Student: The target is PTS sugar transporter subunit IIA from Bacillaceae: MMKRKKAQVCIHSPISGEIIPLDSVPDPVFSRKVFGEGLAIIPVNGDIYAPITGTVLQISEAKHSIAIMTEEGLEVLLQLGLETEELNGEGFHILVKPGEKIHARDHIGIFNLSILEERGKEIISVLVFPNLEDKDGEIMVKGFGEVRAGLEIASINYDNK

The starting minibinder is: SLALKAVRKFYWEAWLNGDLRRSKGVPTGEEEDDVIVVIINYKKDGDIYRAILEIDLENDTLEITVEKIDDDDDD

Tutor: Every structure here, and every gain, loss or unchanged result, is a computational estimate rather than a measurement.

Student: The first step is R8S+D19Q. On the binder's helix, R8 hydrogen-bonds to the backbone of target K33 and V34 and salt-bridges target E133. Loop residue D19 lies near target E61.

Tutor: The variant is predicted to bind more weakly. S8 keeps only the bond to target V34. Losing arginine's reach and charge probably outweighs any relief of repulsion at binder position 19.

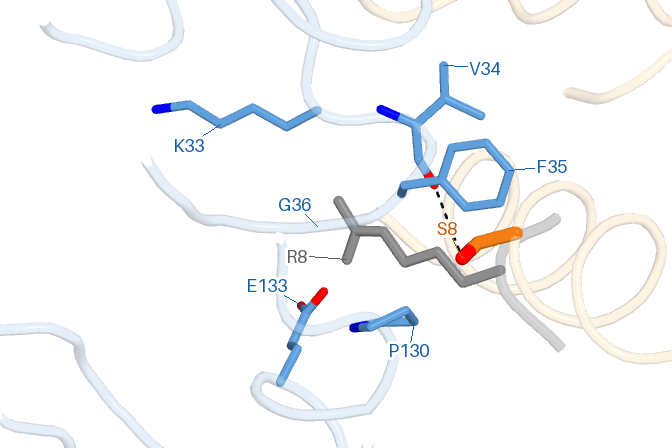
R8S beside target K33, V34 and E133, with the old side chain gray, the new orange and target residues blue. These views use one predicted model apiece and draw its polar contacts as dashes; the discussion ignores those that don't recur across predictions.

Student: What about Y11P+L16Q+I36N? Helix residues Y11 and L16 cover target F35, L77 and L57; strand residue I36 meets target R32 and V34.

Tutor: This is predicted to bind far more weakly, and no reliable placement emerges. Proline may disrupt the helix, while the amides sacrifice hydrophobic surface.

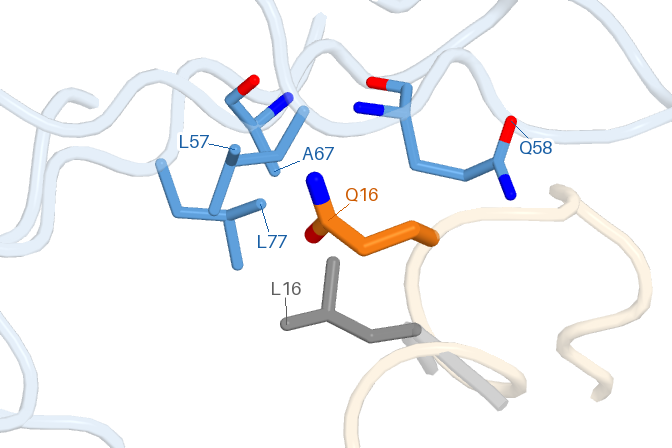
L16Q, laid onto the earlier design's pose, near target L57 and Q58.

Student: And W12L+V38Y+N41S? Helical W12 touches target A67, L77 and P130 and hydrogen-bonds to target E75. On the second strand, V38 meets target V29, while N41 has no steady partner.

Tutor: It is predicted to bind more weakly. Its position on the target is uncertain, so contacts cannot identify the cause.

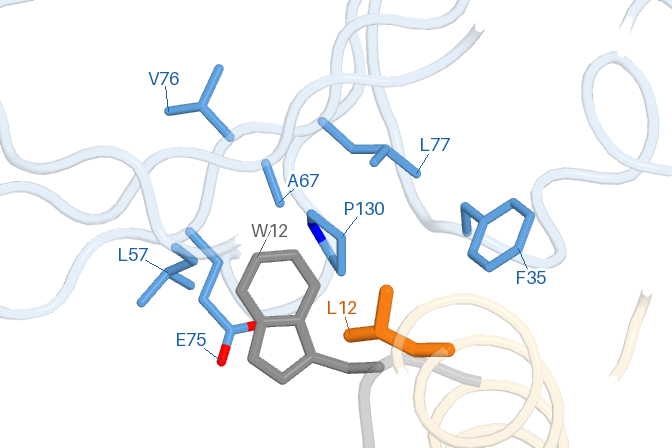
W12L among target A67, E75, L77 and P130.

Student: In L16M+P27W, L16 starts against target L57, and first-strand P27 against target P28.

Tutor: Predicted binding is about the same. M16 preserves the hydrophobic contact, and W27 only grazes target P28, so its bulk apparently adds little.

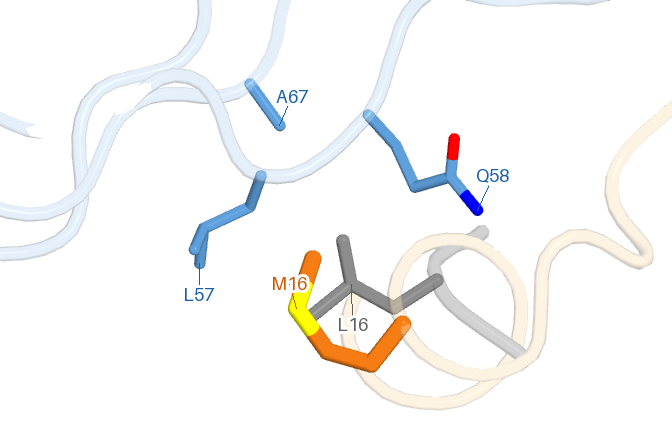
L16M beside target L57, Q58 and A67.

Student: W15F+P27Y changes that proline again, along with helical W15, which lies across target Q58 to S60, S65 to A67, and L77.

Tutor: This pair is predicted to bind more tightly and becomes the parent sequence for further replacements. Both new rings keep the old partners, and W12 gains target V76. Phenylalanine may fit more comfortably, though either replacement could be responsible.

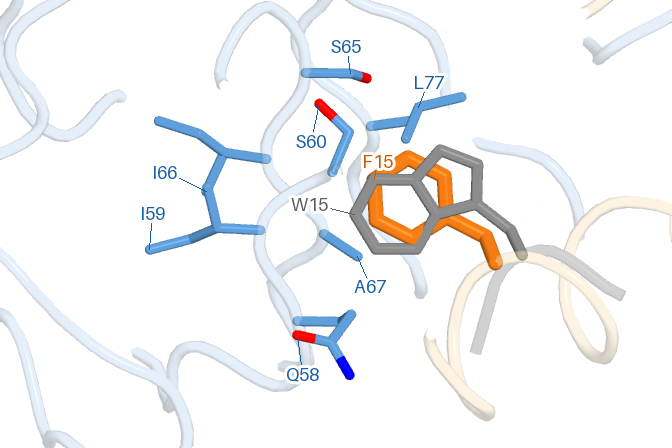
W15F against target Q58, S60, A67 and L77.

Student: What does F15M+L57N do? F15 occupies that same patch, and the binder's loop residue L57 touches target R32.

Tutor: The result is predicted to bind more weakly. M15 loses target L77, and N57 scarcely reaches target R32. Reduced packing at either site could explain it.

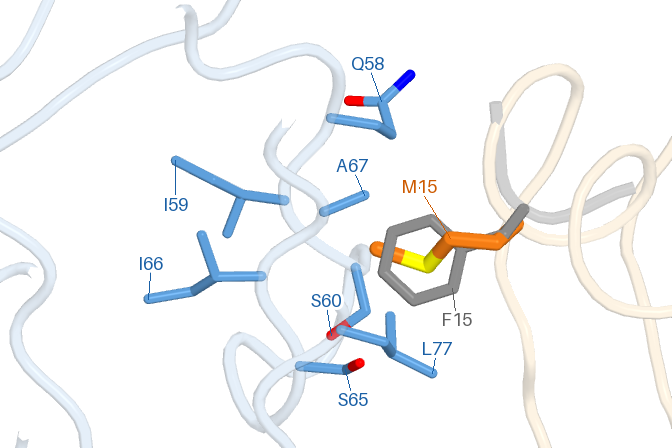
F15M near target Q58, A67 and L77.

Student: L4I alters a helix residue resting on target V34.

Tutor: It is predicted to bind more tightly and is carried forward. I4 keeps target V34, V7 joins it there, and K5 salt-bridges target E133, although a few other contacts drop away. Branching nearer the backbone may seat the helix better.

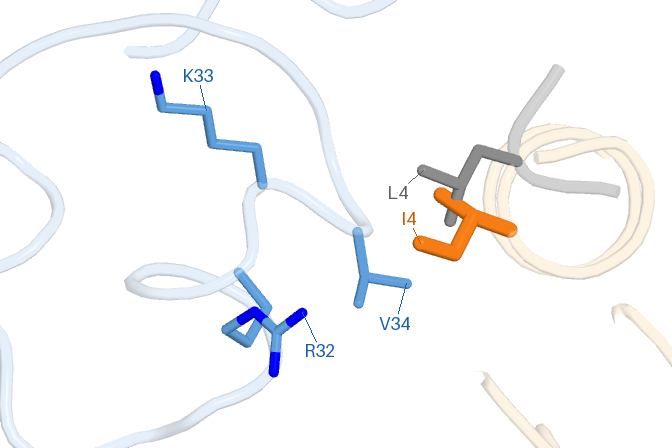
L4I beside target R32, K33 and V34.

Student: How about W12L+I52V? W12 spans target A67, E75, L77 and P130; third-strand I52 has no lasting target contact.

Tutor: The design is predicted to bind more weakly. L12 retains only target P130, suggesting that leucine cannot fill the ring's place.

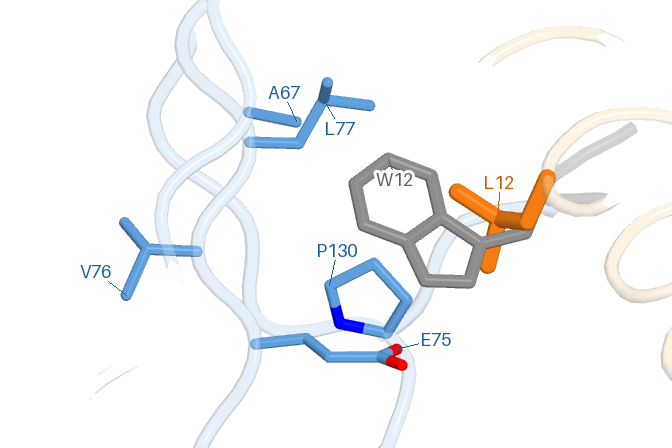
W12L near target A67, E75 and P130.

Student: W12L+G29P+V66I combines that replacement with loop and strand positions lacking steady target contacts.

Tutor: This too is predicted to bind more weakly. L12 again holds only target P130, and Y11 loses target L77. Suspicion falls on the shared replacement, though these steps do not isolate it.

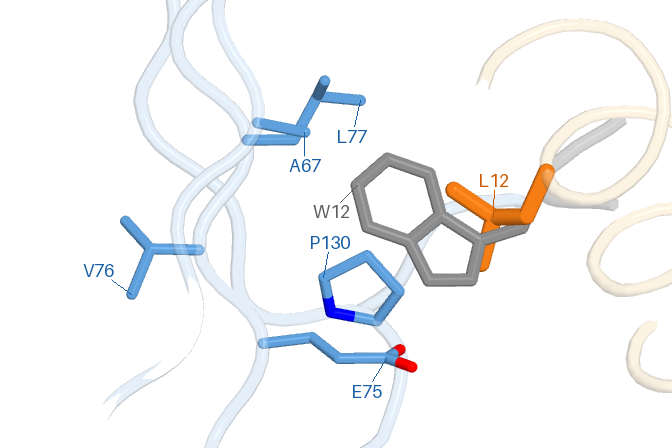
W12L with target E75, L77 and P130.

Student: In V26T+Y27L+I55L, all on strands, V26 grazes target P28, Y27 rests on it, and I55 meets target V34.

Tutor: The combination is predicted to bind more weakly. All three keep their partners, but K5 and R8 lose some packing. Leucine may cover proline less well than an aromatic ring, but the cause is unresolved.

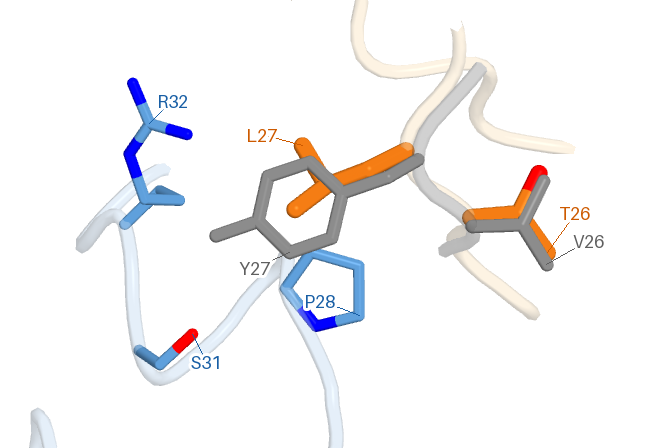
Y27L and V26T near target P28, S31 and R32.

Student: And V26M+D33K+D75N? V26 skims target P28, while the loop aspartates have no steady partners.

Tutor: This is predicted to bind more tightly and becomes the parent sequence. M26 still only skims, N75 stays free, and K33 makes a backbone hydrogen bond with target R32. That bond may help, as may reduced negative charge facing an acid-rich target.

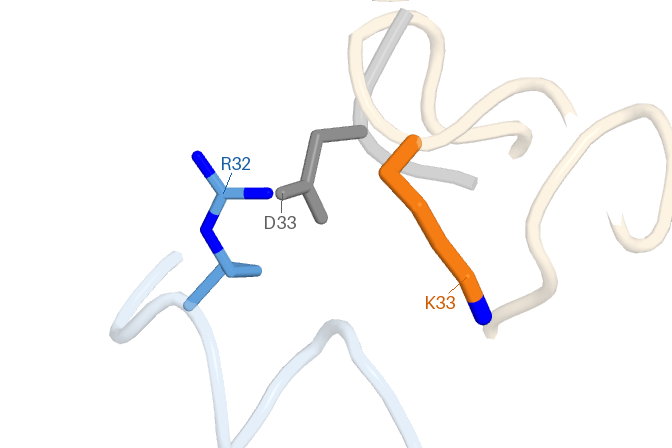
D33K beside target R32.

Student: G18I+K33R changes two loop residues: G18, brushing target Q58, and K33, bonded to target R32.

Tutor: It is predicted to bind far more weakly. Neither new residue holds the target, and backbone bonds to target Q58 and D27 disappear. Perhaps the loop needs glycine's flexibility, though the two effects cannot be separated.

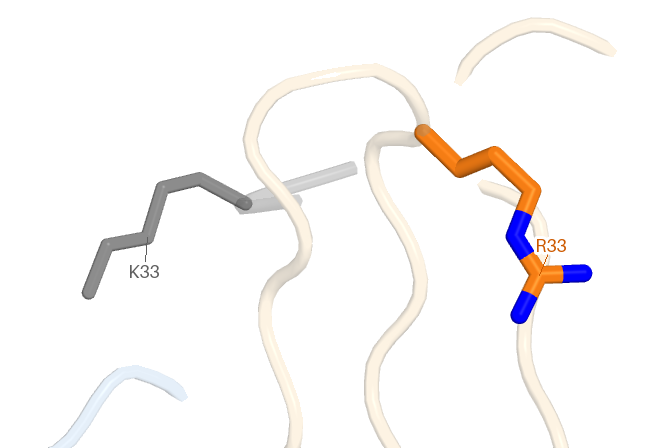
K33R, with the old binder laid onto the new pose and no target residue close enough to draw.

Student: What about G25S? This first-strand glycine makes a backbone hydrogen bond with target D27.

Tutor: The serine version is predicted to bind more weakly. S25 bonds to target D27 and touches target V29, but Y11, K24 and K33 lose contacts. Despite new polar contacts elsewhere, making room for a side chain may unsettle the fit.

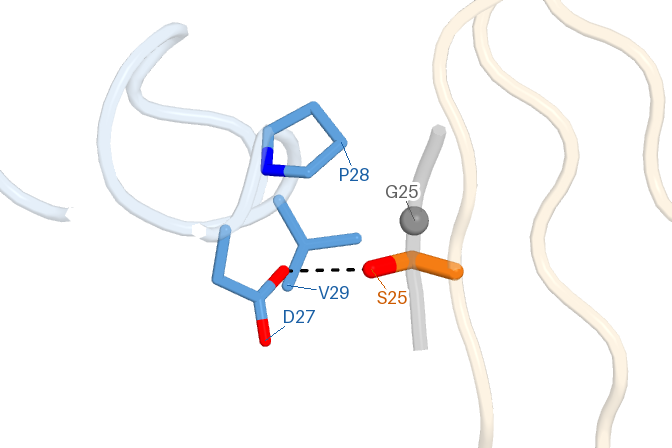
G25S beside target D27, P28 and V29.

Student: I52V now comes alone, at a strand position without a steady target partner.

Tutor: Predicted binding is essentially unchanged. V52 also has no partner, which probably explains the tolerance.

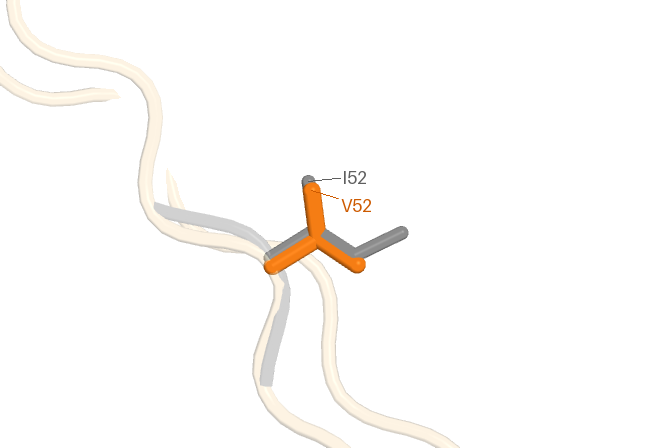
I52V, with no target residue close enough to draw.

Student: And I55L alone, where isoleucine touches target V34?

Tutor: It is predicted to bind about as tightly. Leucine keeps that contact and seems an adequate substitute, but the parent sequence stays as it is.

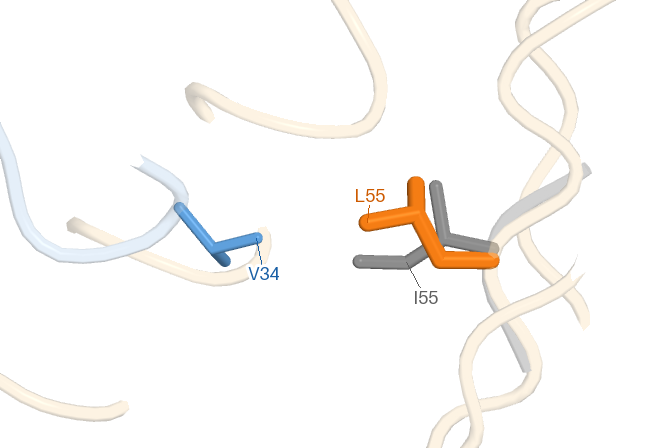
I55L against target V34.

Student: What does W12L do by itself, replacing the ring against target A67, E75, L77 and P130?

Tutor: The variant is predicted to bind more weakly. Of those partners, only target P130 remains. This isolates the replacement and suggests that tryptophan's broad surface and hydrogen-bonding ring nitrogen matter.

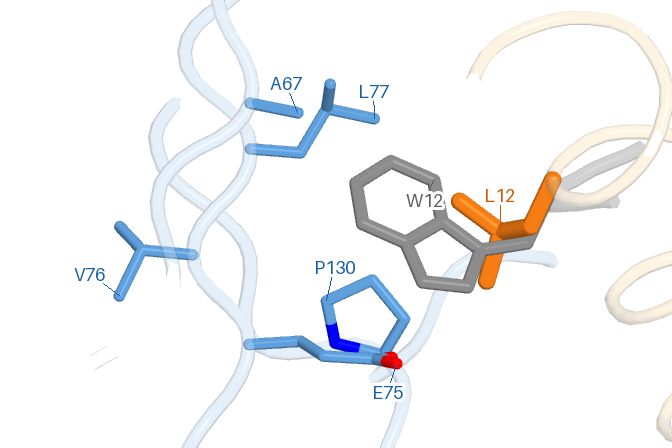
W12L facing target A67, E75, L77 and P130.

Student: K24E changes a first-strand lysine lying against target E83.

Tutor: With glutamate, the design is predicted to bind more weakly. Two negative charges now sit together and probably repel, and backbone bonds at G25 and K33 are lost.

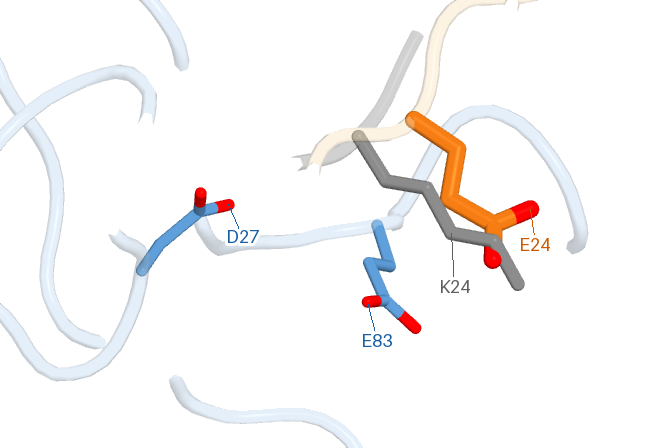
K24E near target D27 and E83.

Student: What if K24I replaces the same lysine beside target E83?

Tutor: That is also predicted to bind more weakly, although I24 keeps the contact. Repulsion therefore cannot be the whole explanation; lysine's positive charge or flexibility probably suits this acidic patch.

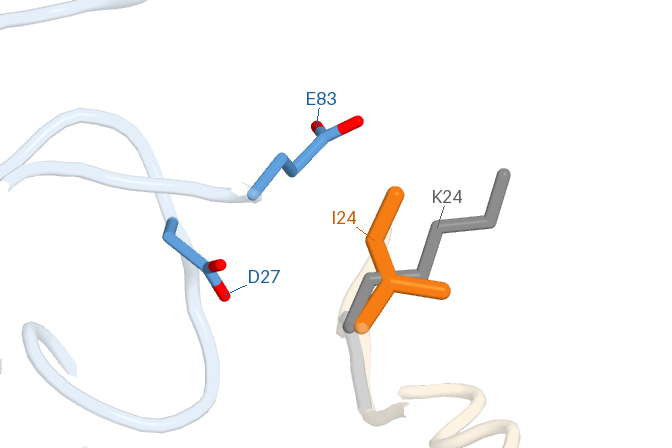
K24I near target D27 and E83.

Student: And D19G+V38L? Loop residue D19 now has no steady partner, and strand residue V38 touches target V29.

Tutor: This pair is predicted to bind far more weakly. G19 makes no steady contact, L38 switches to target F35, and K5 loses target E133. Leucine may shift the interface, or glycine may loosen the loop.

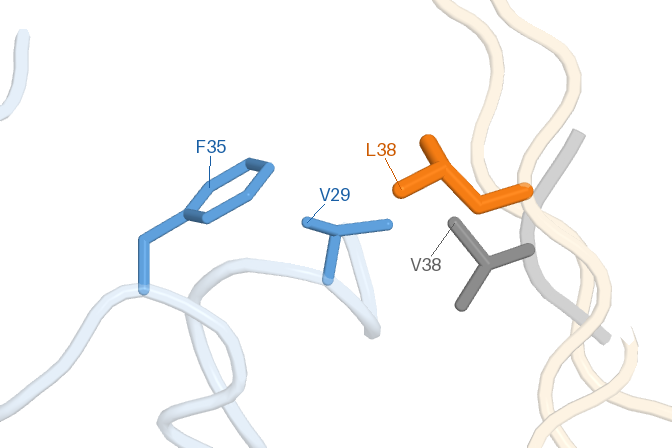
V38L with target V29 and F35.

Student: Which design comes out best overall?

Tutor: The one carrying L4I+W15F+V26M+P27Y+D33K+D75N. It is predicted to bind far more tightly than the start, with a confidently modelled interface: SLAIKAVRKFYWEAFLNGDLRRSKGMYTGEEEKDVIVVIINYKKDGDIYRAILEIDLENDTLEITVEKIDDDDDN

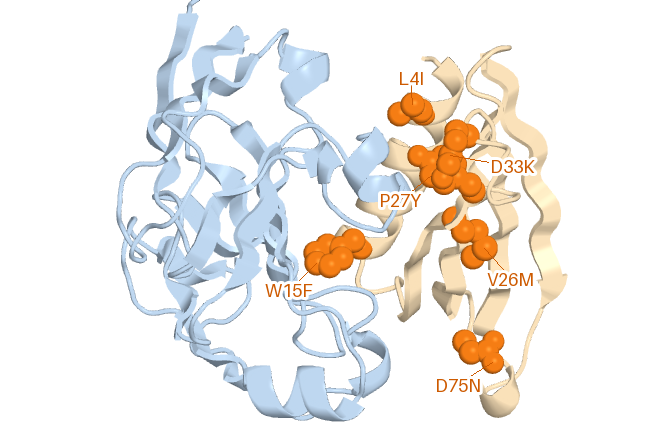
The final complex, with the target pale blue, the binder pale orange and side chains that differ from the start as orange spheres.

Student: What does this target want from a binder?

Tutor: The predictions favor a helix with aromatic Y11, W12 and F15 covering the hydrophobic surface around target F35, A67 and L77, with W12 also bonding to target E75. They favor isoleucine at binder position 4 against target V34, and positive K5 and R8 beside target E133.

On the strands, they favor lysine at 24, glycine at 25, and packing of Y27, I36 and V38 against target P28, R32 and V29, with K33 in the loop. Support is clearest for I4, W12, K24 and G25, where single replacements isolate the effect; positions 52 and 55 tolerate conservative swaps.

The predictions argue against leucine at 12, serine at 25, and glutamate or isoleucine at 24. The largest predicted losses come from combinations: a helix proline with polar replacements of hydrophobic contacts, or changes at loop positions 18 or 19 paired with another interface replacement.